# Refining a minibinder against HyCI

The target is the hydrogenase 3 maturation endopeptidase HyCI from Campylobacterales.

Target sequence: MRKAILTIGNTLRGDDGVTTYLGKLIEAEDSLDWEIFYGEDVPESQFHKIREFNPDLVVVADAITGMRIGQVEVIDISNDVDYMYSTHNLPAPILMSYLKGFCKSVLFLGLTVDLENVLEVNENISKEAQVTAESALKKVLEIDSIF

Starting binder sequence: MKVSFKEKGLDIAVEVINDFREVEITVNGEAQIFKLSPPPNVSQAEVVPAKDPNGDTVDVYLIIEKDDGDVTVEVIAYYAKGGEPEVRPAKFKN

Structure prediction before any mutation:
């Protein structure tokens, strides 16, 4: 089972970088052999690499708002566009639909951040977002055990 | 070569022009041209806003990829209010 994660978020926008931080946690986790594609604010730049890797599962991870801060969920984005976060990128439903064209399993993992912490230029994520990323790592471990 | 189809009530046509340097998309008879990104970029995304026959906004997204001179254009018509996107591929061999 070949597994990959595509992280989305502008690392210059504070807690919008939370999924890049998650990618680093996954790299350091010896029990995981996932391939990490860092998409930042141009996730389509990773599409050719993801296609060449030919994964069985892609998790698309993005910072979201609208749920309790720190909440991490696998979201069915076809039913609730209010959780979609896209500033300079393709809307998540488009990105997911594209990936489903060559990958049989595609999941969206939402990491809930404080909107106040993504509105300003900041190269660091908050302590709160670091804890959220740690919770997201646990969710990735759960997904890994199922797939 | 021009690839044409209907999606979400839109008449859509896609063609690679200017010696594989540009993509032209026509939506309901209105053409727009996008220059392909220079190397090393092999992927780009574009959006063309449109209206369906009922006046509802439908955004037409293009995911354009270059591979060894060939161009693939994935076209997705997507209602602003949501719904299930459907990808329509067009492949152009150089």
């Amino acid at each position: 089972m070949r597994k990959a994660i595509l992280t989305i978020g502008n690392t210059l926008r504070g807690d919008d970088g939370v999924t890049t931080y998650l990618g680093k946690l996954i790299e350091a986790e010896d029990s995981l052999d996932w391939e990490i594609f860092y998409g930042e604010d141009v996730p389509e730049s990773q599409f050719h690499k993801i296609r060449e890797f030919n994964p069985d599962l892609v998790v698309v991870a993005d910072a979201i708002t609208g749920m309790r801060i720190g909440q991490v969920e696998v979201i069915d984005i076809s039913n609730d566009v209010d959780y979609m976060y896209s500033t300079h990128n393709l809307p998540a439903p488009i990105l997911m639909s594209y990936l489903k064209g060559f990958c049989k399993s595609v999941l969206f993992l939402g990491l809930t951040v404080d909107l106040e912490n993504v509105l300003e230029v900041n190269e660091n994520i908050s302590k709160e977002a670091q804890v959220t990323a740690e919770s997201a790592l646990k969710k990735v471990l759960e997904i890994d055990s199922i797939f | 070569m021009k690839v044409s189809f209907k999606e979400k009530g839109l008449d859509i046509a896609v063609e690679v022009i200017n010696d594989f340097r540009e993509v032209e998309i026509t939506v309901n008879g209105e053409a727009q041209i996008f220059k392909l990104s220079p190397p090393p970029n092999v992927s780009q995304a574009e959006v063309v806003p449109a209206k369906d026959p009922n006046g509802d906004t439908v955004d037409v997204y293009l995911i354009i990829e270059k591979d060894d001179g060939d161009v693939t254009v994935e076209v997705i018509a997507y209602y602003a209010k949501g719904g299930e996107p459907e990808v329509r591929p067009a492949k152009f061999k150089n």

All structures and outcomes here are computational predictions about the interface, not measurements.

Step 1. Q: The starting design is the first reference, and its Y61, on strand 6, rests against target P91 and I94. What does the swap Y61V do?

A: It is predicted to bind worse. No reliable pose emerges, so the new contacts are unknown, but valine may be too short to replace the ring.

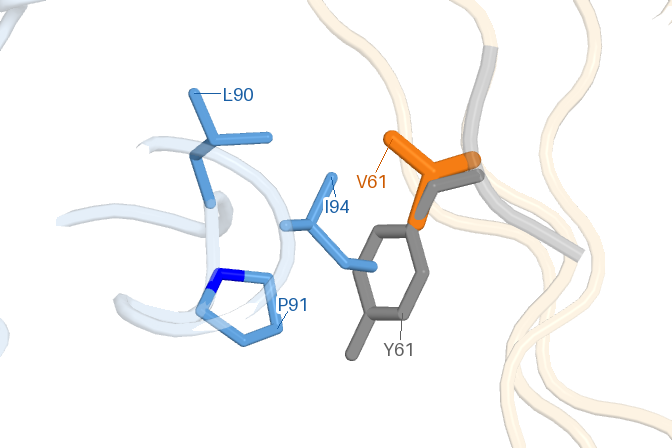
Y61V beside target L90, P91 and I94, with the old side chain gray, the new one orange and target residues blue. Only one of the repeated predictions is pictured each time, with dashes for its possible hydrogen bonds; the discussion ignores those that don't recur across predictions.

Step 2. Q: Binder V87 sits in a loop and touches target S97. How does V87Q fare?

A: The swap is predicted to be harmless but no help, so the reference stays. Glutamine hydrogen-bonds to the backbone of target S97 and reaches Y98, gains perhaps offset by the cost of taking its amide out of water.

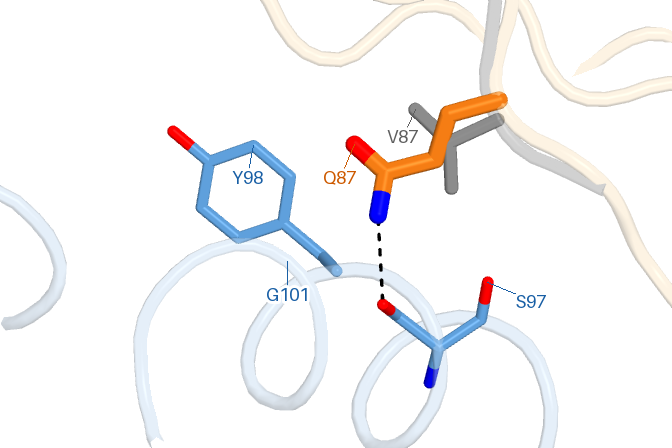
V87Q with target S97, Y98 and G101.

Step 3. Q: On strand 6, binder E65 forms a salt bridge with target R51, and it lies against and hydrogen-bonds to target Y98. What happens with E65I?

A: Predicted binding is worse. Isoleucine still touches Y98 but makes neither polar interaction, suggesting that the carboxylate matters here.

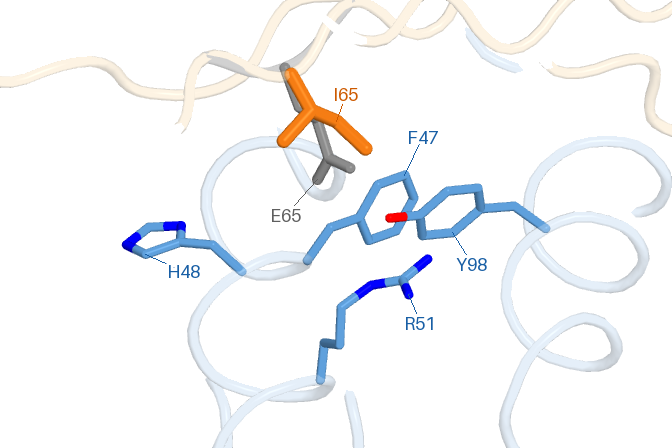
E65I with target F47, H48, R51 and Y98.

Step 4. Q: Binder loop residue E86 has no lasting contact with the target. What is the effect of E86Q?

A: The design is predicted to bind about as well, and the swap is not kept. Glutamine finds no steady partner either, so this charge probably matters little.

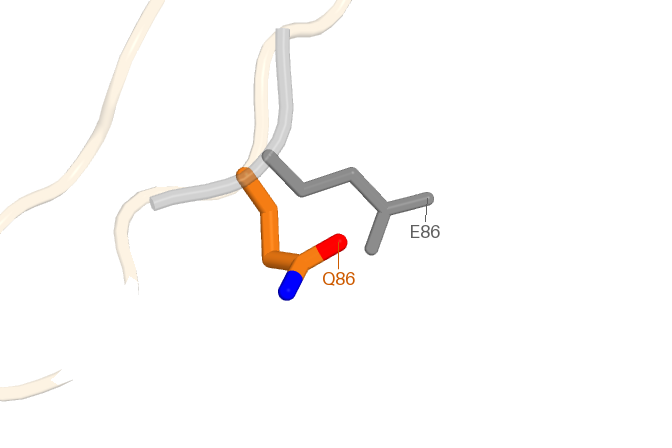
E86Q, with no target residue near enough to draw.

Step 5. Q: Binder I63, on strand 6, nestles against target F47, L90 and Y98. What comes of I63M?

A: It is predicted to be harmful. The complex cannot be modelled with confidence, so any reason is tentative, but this patch may prefer branched isoleucine to longer, more flexible methionine.

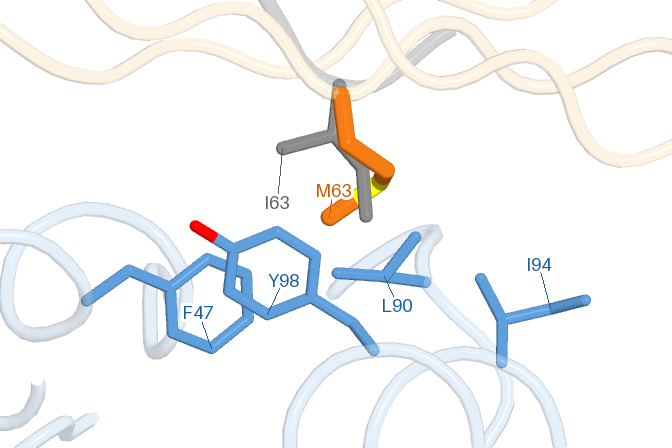
I63M with target F47, L90, I94 and Y98.

Step 6. Q: Binder E74, on strand 7, leans on target Y98. What does E74Y do?

A: This design is predicted to bind far better and becomes the reference. Tyrosine keeps the Y98 contact and hydrogen-bonds to target R51. Elsewhere, binder Y78 now meets target P91, and binder K81 meets target D80. A large, uncharged side chain likely suits the Y98 ring better than a carboxylate does.

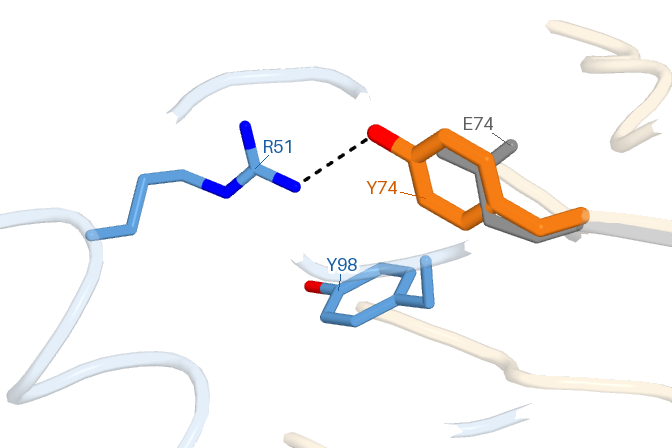
E74Y with target R51 and Y98.

Step 7. Q: In the reference, binder A45 on strand 5 touches target E44. How does A45Y compare?

A: It is predicted to bind far worse. Tyrosine reaches target E44, N89 and L90, but the contacts that binder Y78 and K81 just gained disappear. The bulky ring may push the binder out of position.

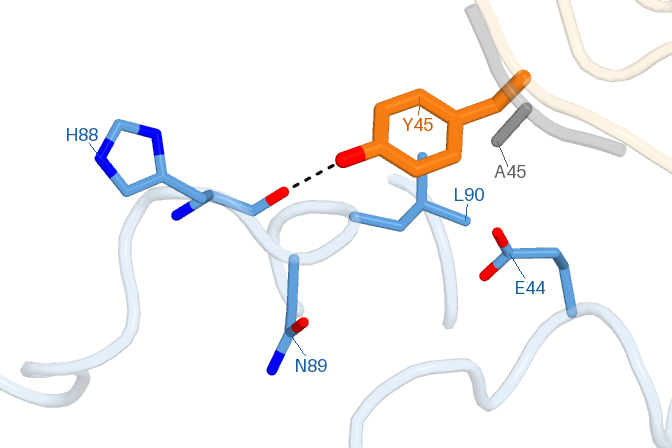
A45Y with target E44, H88, N89 and L90.

Step 8. Q: With E74Y in place, binder Y61 covers target L90, P91 and I94. What does Y61V do in this setting?

A: The swap is predicted to be very harmful. Valine reaches only I94, which suggests that the ring is needed to span the target's loop and the neighboring helix.

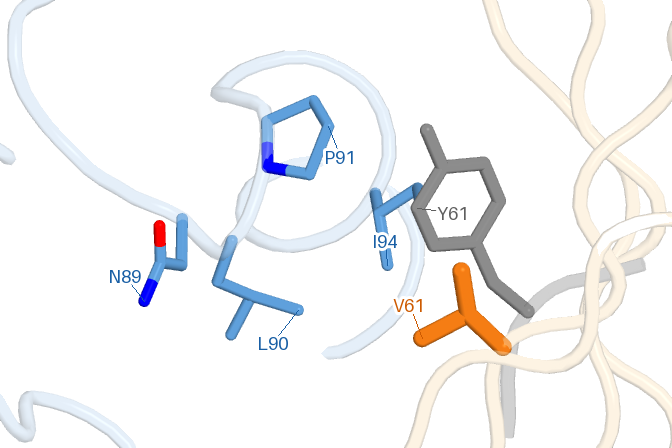
Y61V with target N89, L90, P91 and I94.

Step 9. Q: Binder loop residue P85 lies against target P93, I94 and S97, and its backbone hydrogen-bonds to S97. What about P85Y?

A: Predicted binding is much worse. Tyrosine touches the same residues but trades the S97 hydrogen bond for one to the P93 backbone. Binder Y78 also loses target P93, and binder K81 loses target D80. Proline's rigidity probably helps shape this loop.

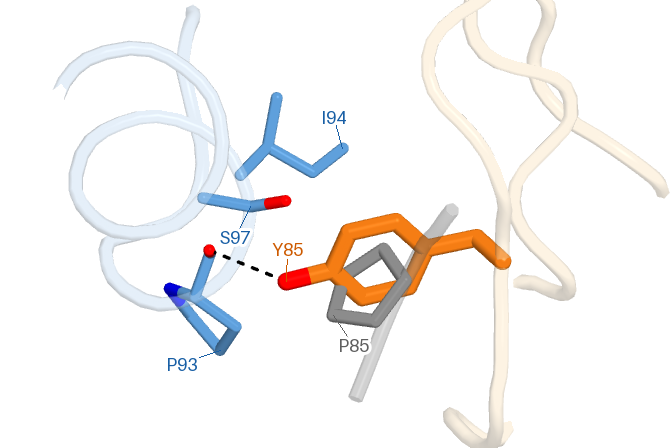
P85Y with target P93, I94 and S97.

Step 10. Q: Binder I63 now contacts target F47 and Y98. What follows from I63T?

A: The design is predicted to bind far worse. It adopts a different pose, with threonine touching target V42 and E44 and hydrogen-bonding to the latter. A small polar residue apparently cannot anchor the binder on the aromatic patch.

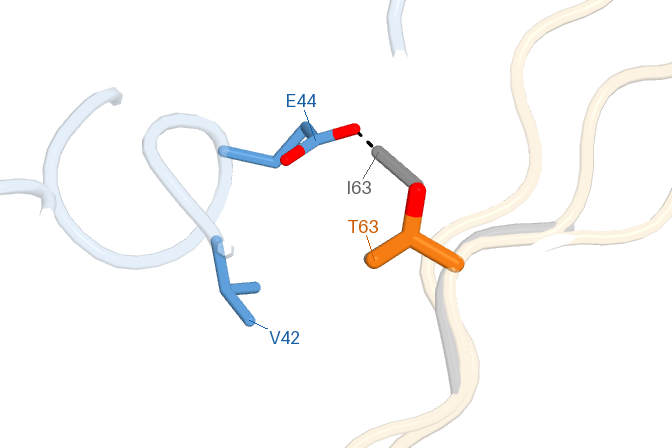
I63T with target V42 and E44, the old binder superimposed on the new pose.

Step 11. Q: Binder A45 still sits against target E44. How does A45Q turn out?

A: It is predicted to be harmful. Glutamine touches target E44 and L90, while binder K81 loses target D80. Alongside the larger penalty for tyrosine, this points to limited room at position 45.

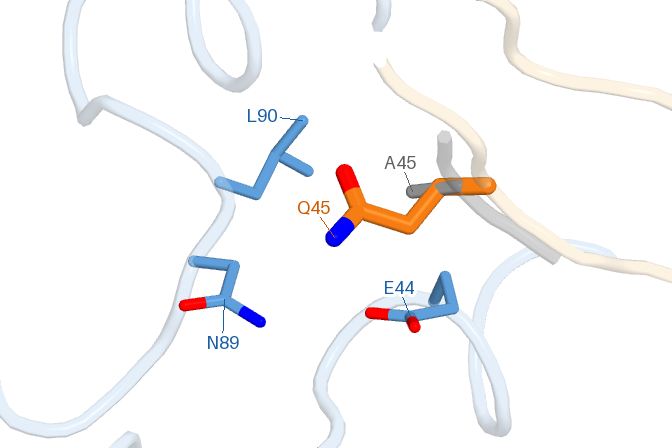
A45Q with target E44, N89 and L90.

Step 12. Q: Binder V42, on strand 5, presses against target H48. What does V42A do?

A: The swap is predicted to be helpful and joins E74Y in the reference. Alanine only grazes H48, but neighboring binder S43 gains hydrogen bonds to the backbone of target S45 and F47, and its own backbone bonds to H48. Trimming the side chain likely lets the strand settle closer.

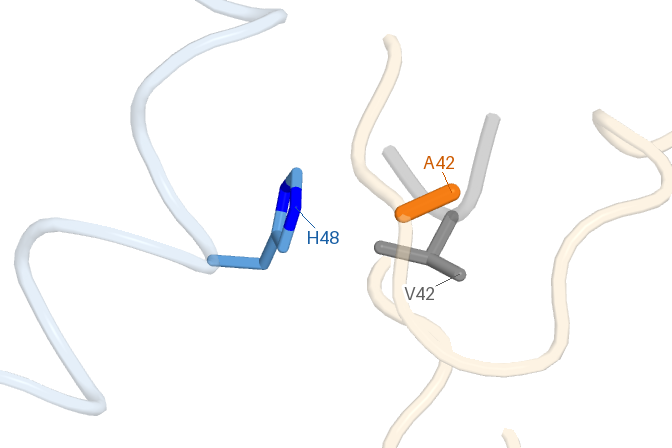
V42A with target H48.

Step 13. Q: Back in the loop, binder V87 rests on target S97. How does V87L fare?

A: It is predicted to bind better and is carried forward. Leucine touches both target S97 and Y98, although binder S43 loses its bond to target S45 and its backbone bond to H48, and binder E65 fits less snugly against target R51. Glutamine also reaches Y98 in step 2 without benefit, so leucine's nonpolar surface may be the difference.

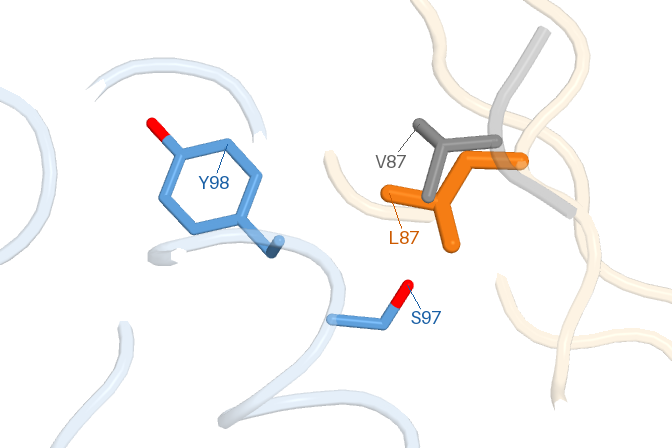
V87L with target S97 and Y98.

Step 14. Q: Binder A42 makes only glancing contact with target H48. With L87 present, what does A42V do?

A: The reversal is predicted to bind worse. Valine regains its contact with H48, but binder S43 loses hydrogen bonds to the backbone of target E44, F47 and H48. Those bonds seem to be worth more than the extra packing.

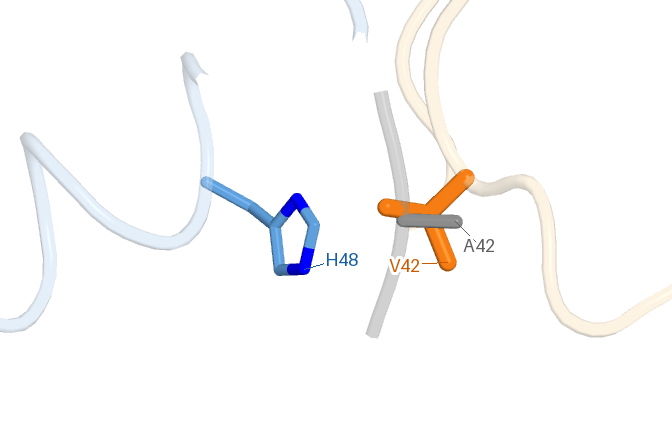
A42V with target H48.

Step 15. Q: Binder Y74 hydrogen-bonds to target R51 and lies against Y98. What happens with Y74M?

A: The swap is predicted to be harmless, and with no gain the reference keeps tyrosine. Methionine retains only the Y98 contact. This suggests that the benefit in step 6 owes more to uncharged packing than to the R51 bond.

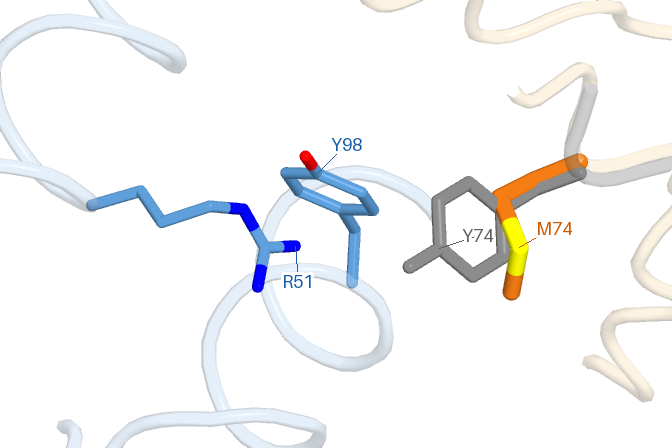
Y74M with target R51 and Y98.

Step 16. Q: Binder S43, on strand 5, hydrogen-bonds to the backbone of target E44, F47 and H48, and to the H48 side chain. What is the effect of S43P?

A: It is predicted to be very harmful. Proline touches target F47 and H48 without those bonds, and binder I63 loses contact with F47. Proline has neither a hydroxyl nor a backbone NH, which likely explains the loss, and it may also distort the strand.

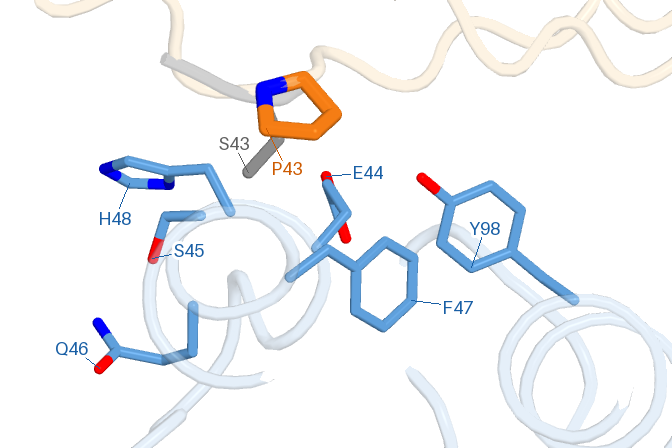
S43P with target E44, S45, Q46, F47, H48 and Y98.

Step 17. Q: Binder A80 lies in a loop with no consistent target contact. What does A80K do?

A: The design is predicted to bind worse. Lysine has no steady partner either, while binder P85 regains its packing and backbone hydrogen bond with target S97. These contacts do not explain the result.

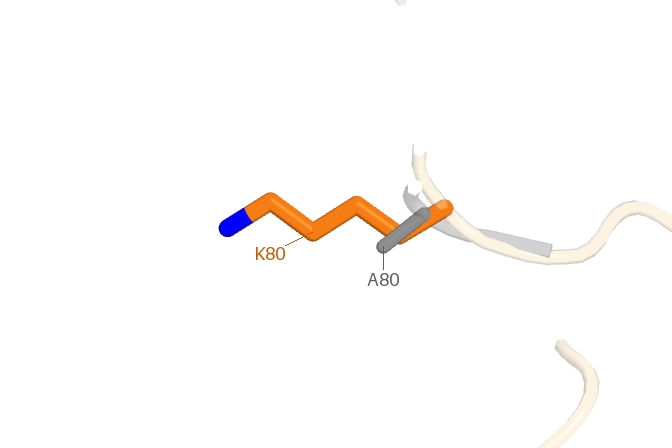
A80K, with no target residue near enough to draw.

The best design carries V42A, E74Y and V87L. It is predicted to bind far better than the start, and its interface is modelled with confidence.

Final binder sequence: MKVSFKEKGLDIAVEVINDFREVEITVNGEAQIFKLSPPPNASQAEVVPAKDPNGDTVDVYLIIEKDDGDVTVYVIAYYAKGGEPELRPAKFKN

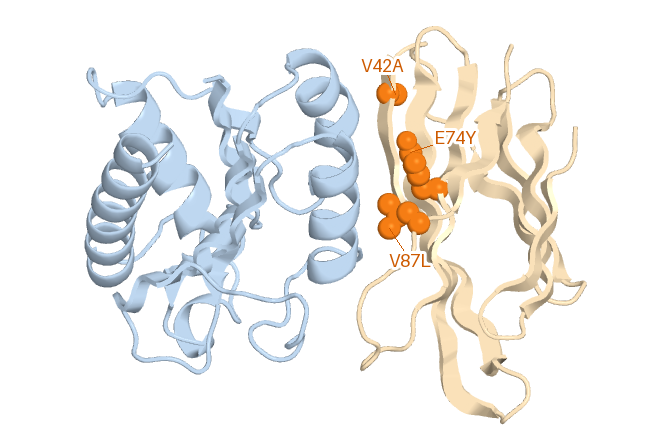
The final complex, with the target pale blue, the binder pale orange and the side chains that differ from the start as orange spheres.

So what does HyCI want from a binder? The predictions favor a broad, largely nonpolar contact: an aromatic ring at binder position 61 over target L90, P91 and I94, and isoleucine at 63 against target F47, L90 and Y98. Binder I76, Y78 and P85 complete the cover around target P93 and I94, though the first two are untested.

Around target Y98, they favor a large, uncharged residue at binder position 74, either tyrosine or methionine, and leucine at 87. The favored polar anchors are binder E65, paired with target R51, and binder S43, bonded to the target's backbone around E44 to H48. Alanine at binder positions 42 and 45 appears to give that strand room to approach.

The predictions argue against bulk at binder positions 42 and 45, valine at 61, methionine or threonine at 63, isoleucine at 65, proline at 43, lysine at 80 and tyrosine at 85. A side chain that touches more of the target can still lower predicted binding, so each swap is best judged together with what its neighbors gain or lose.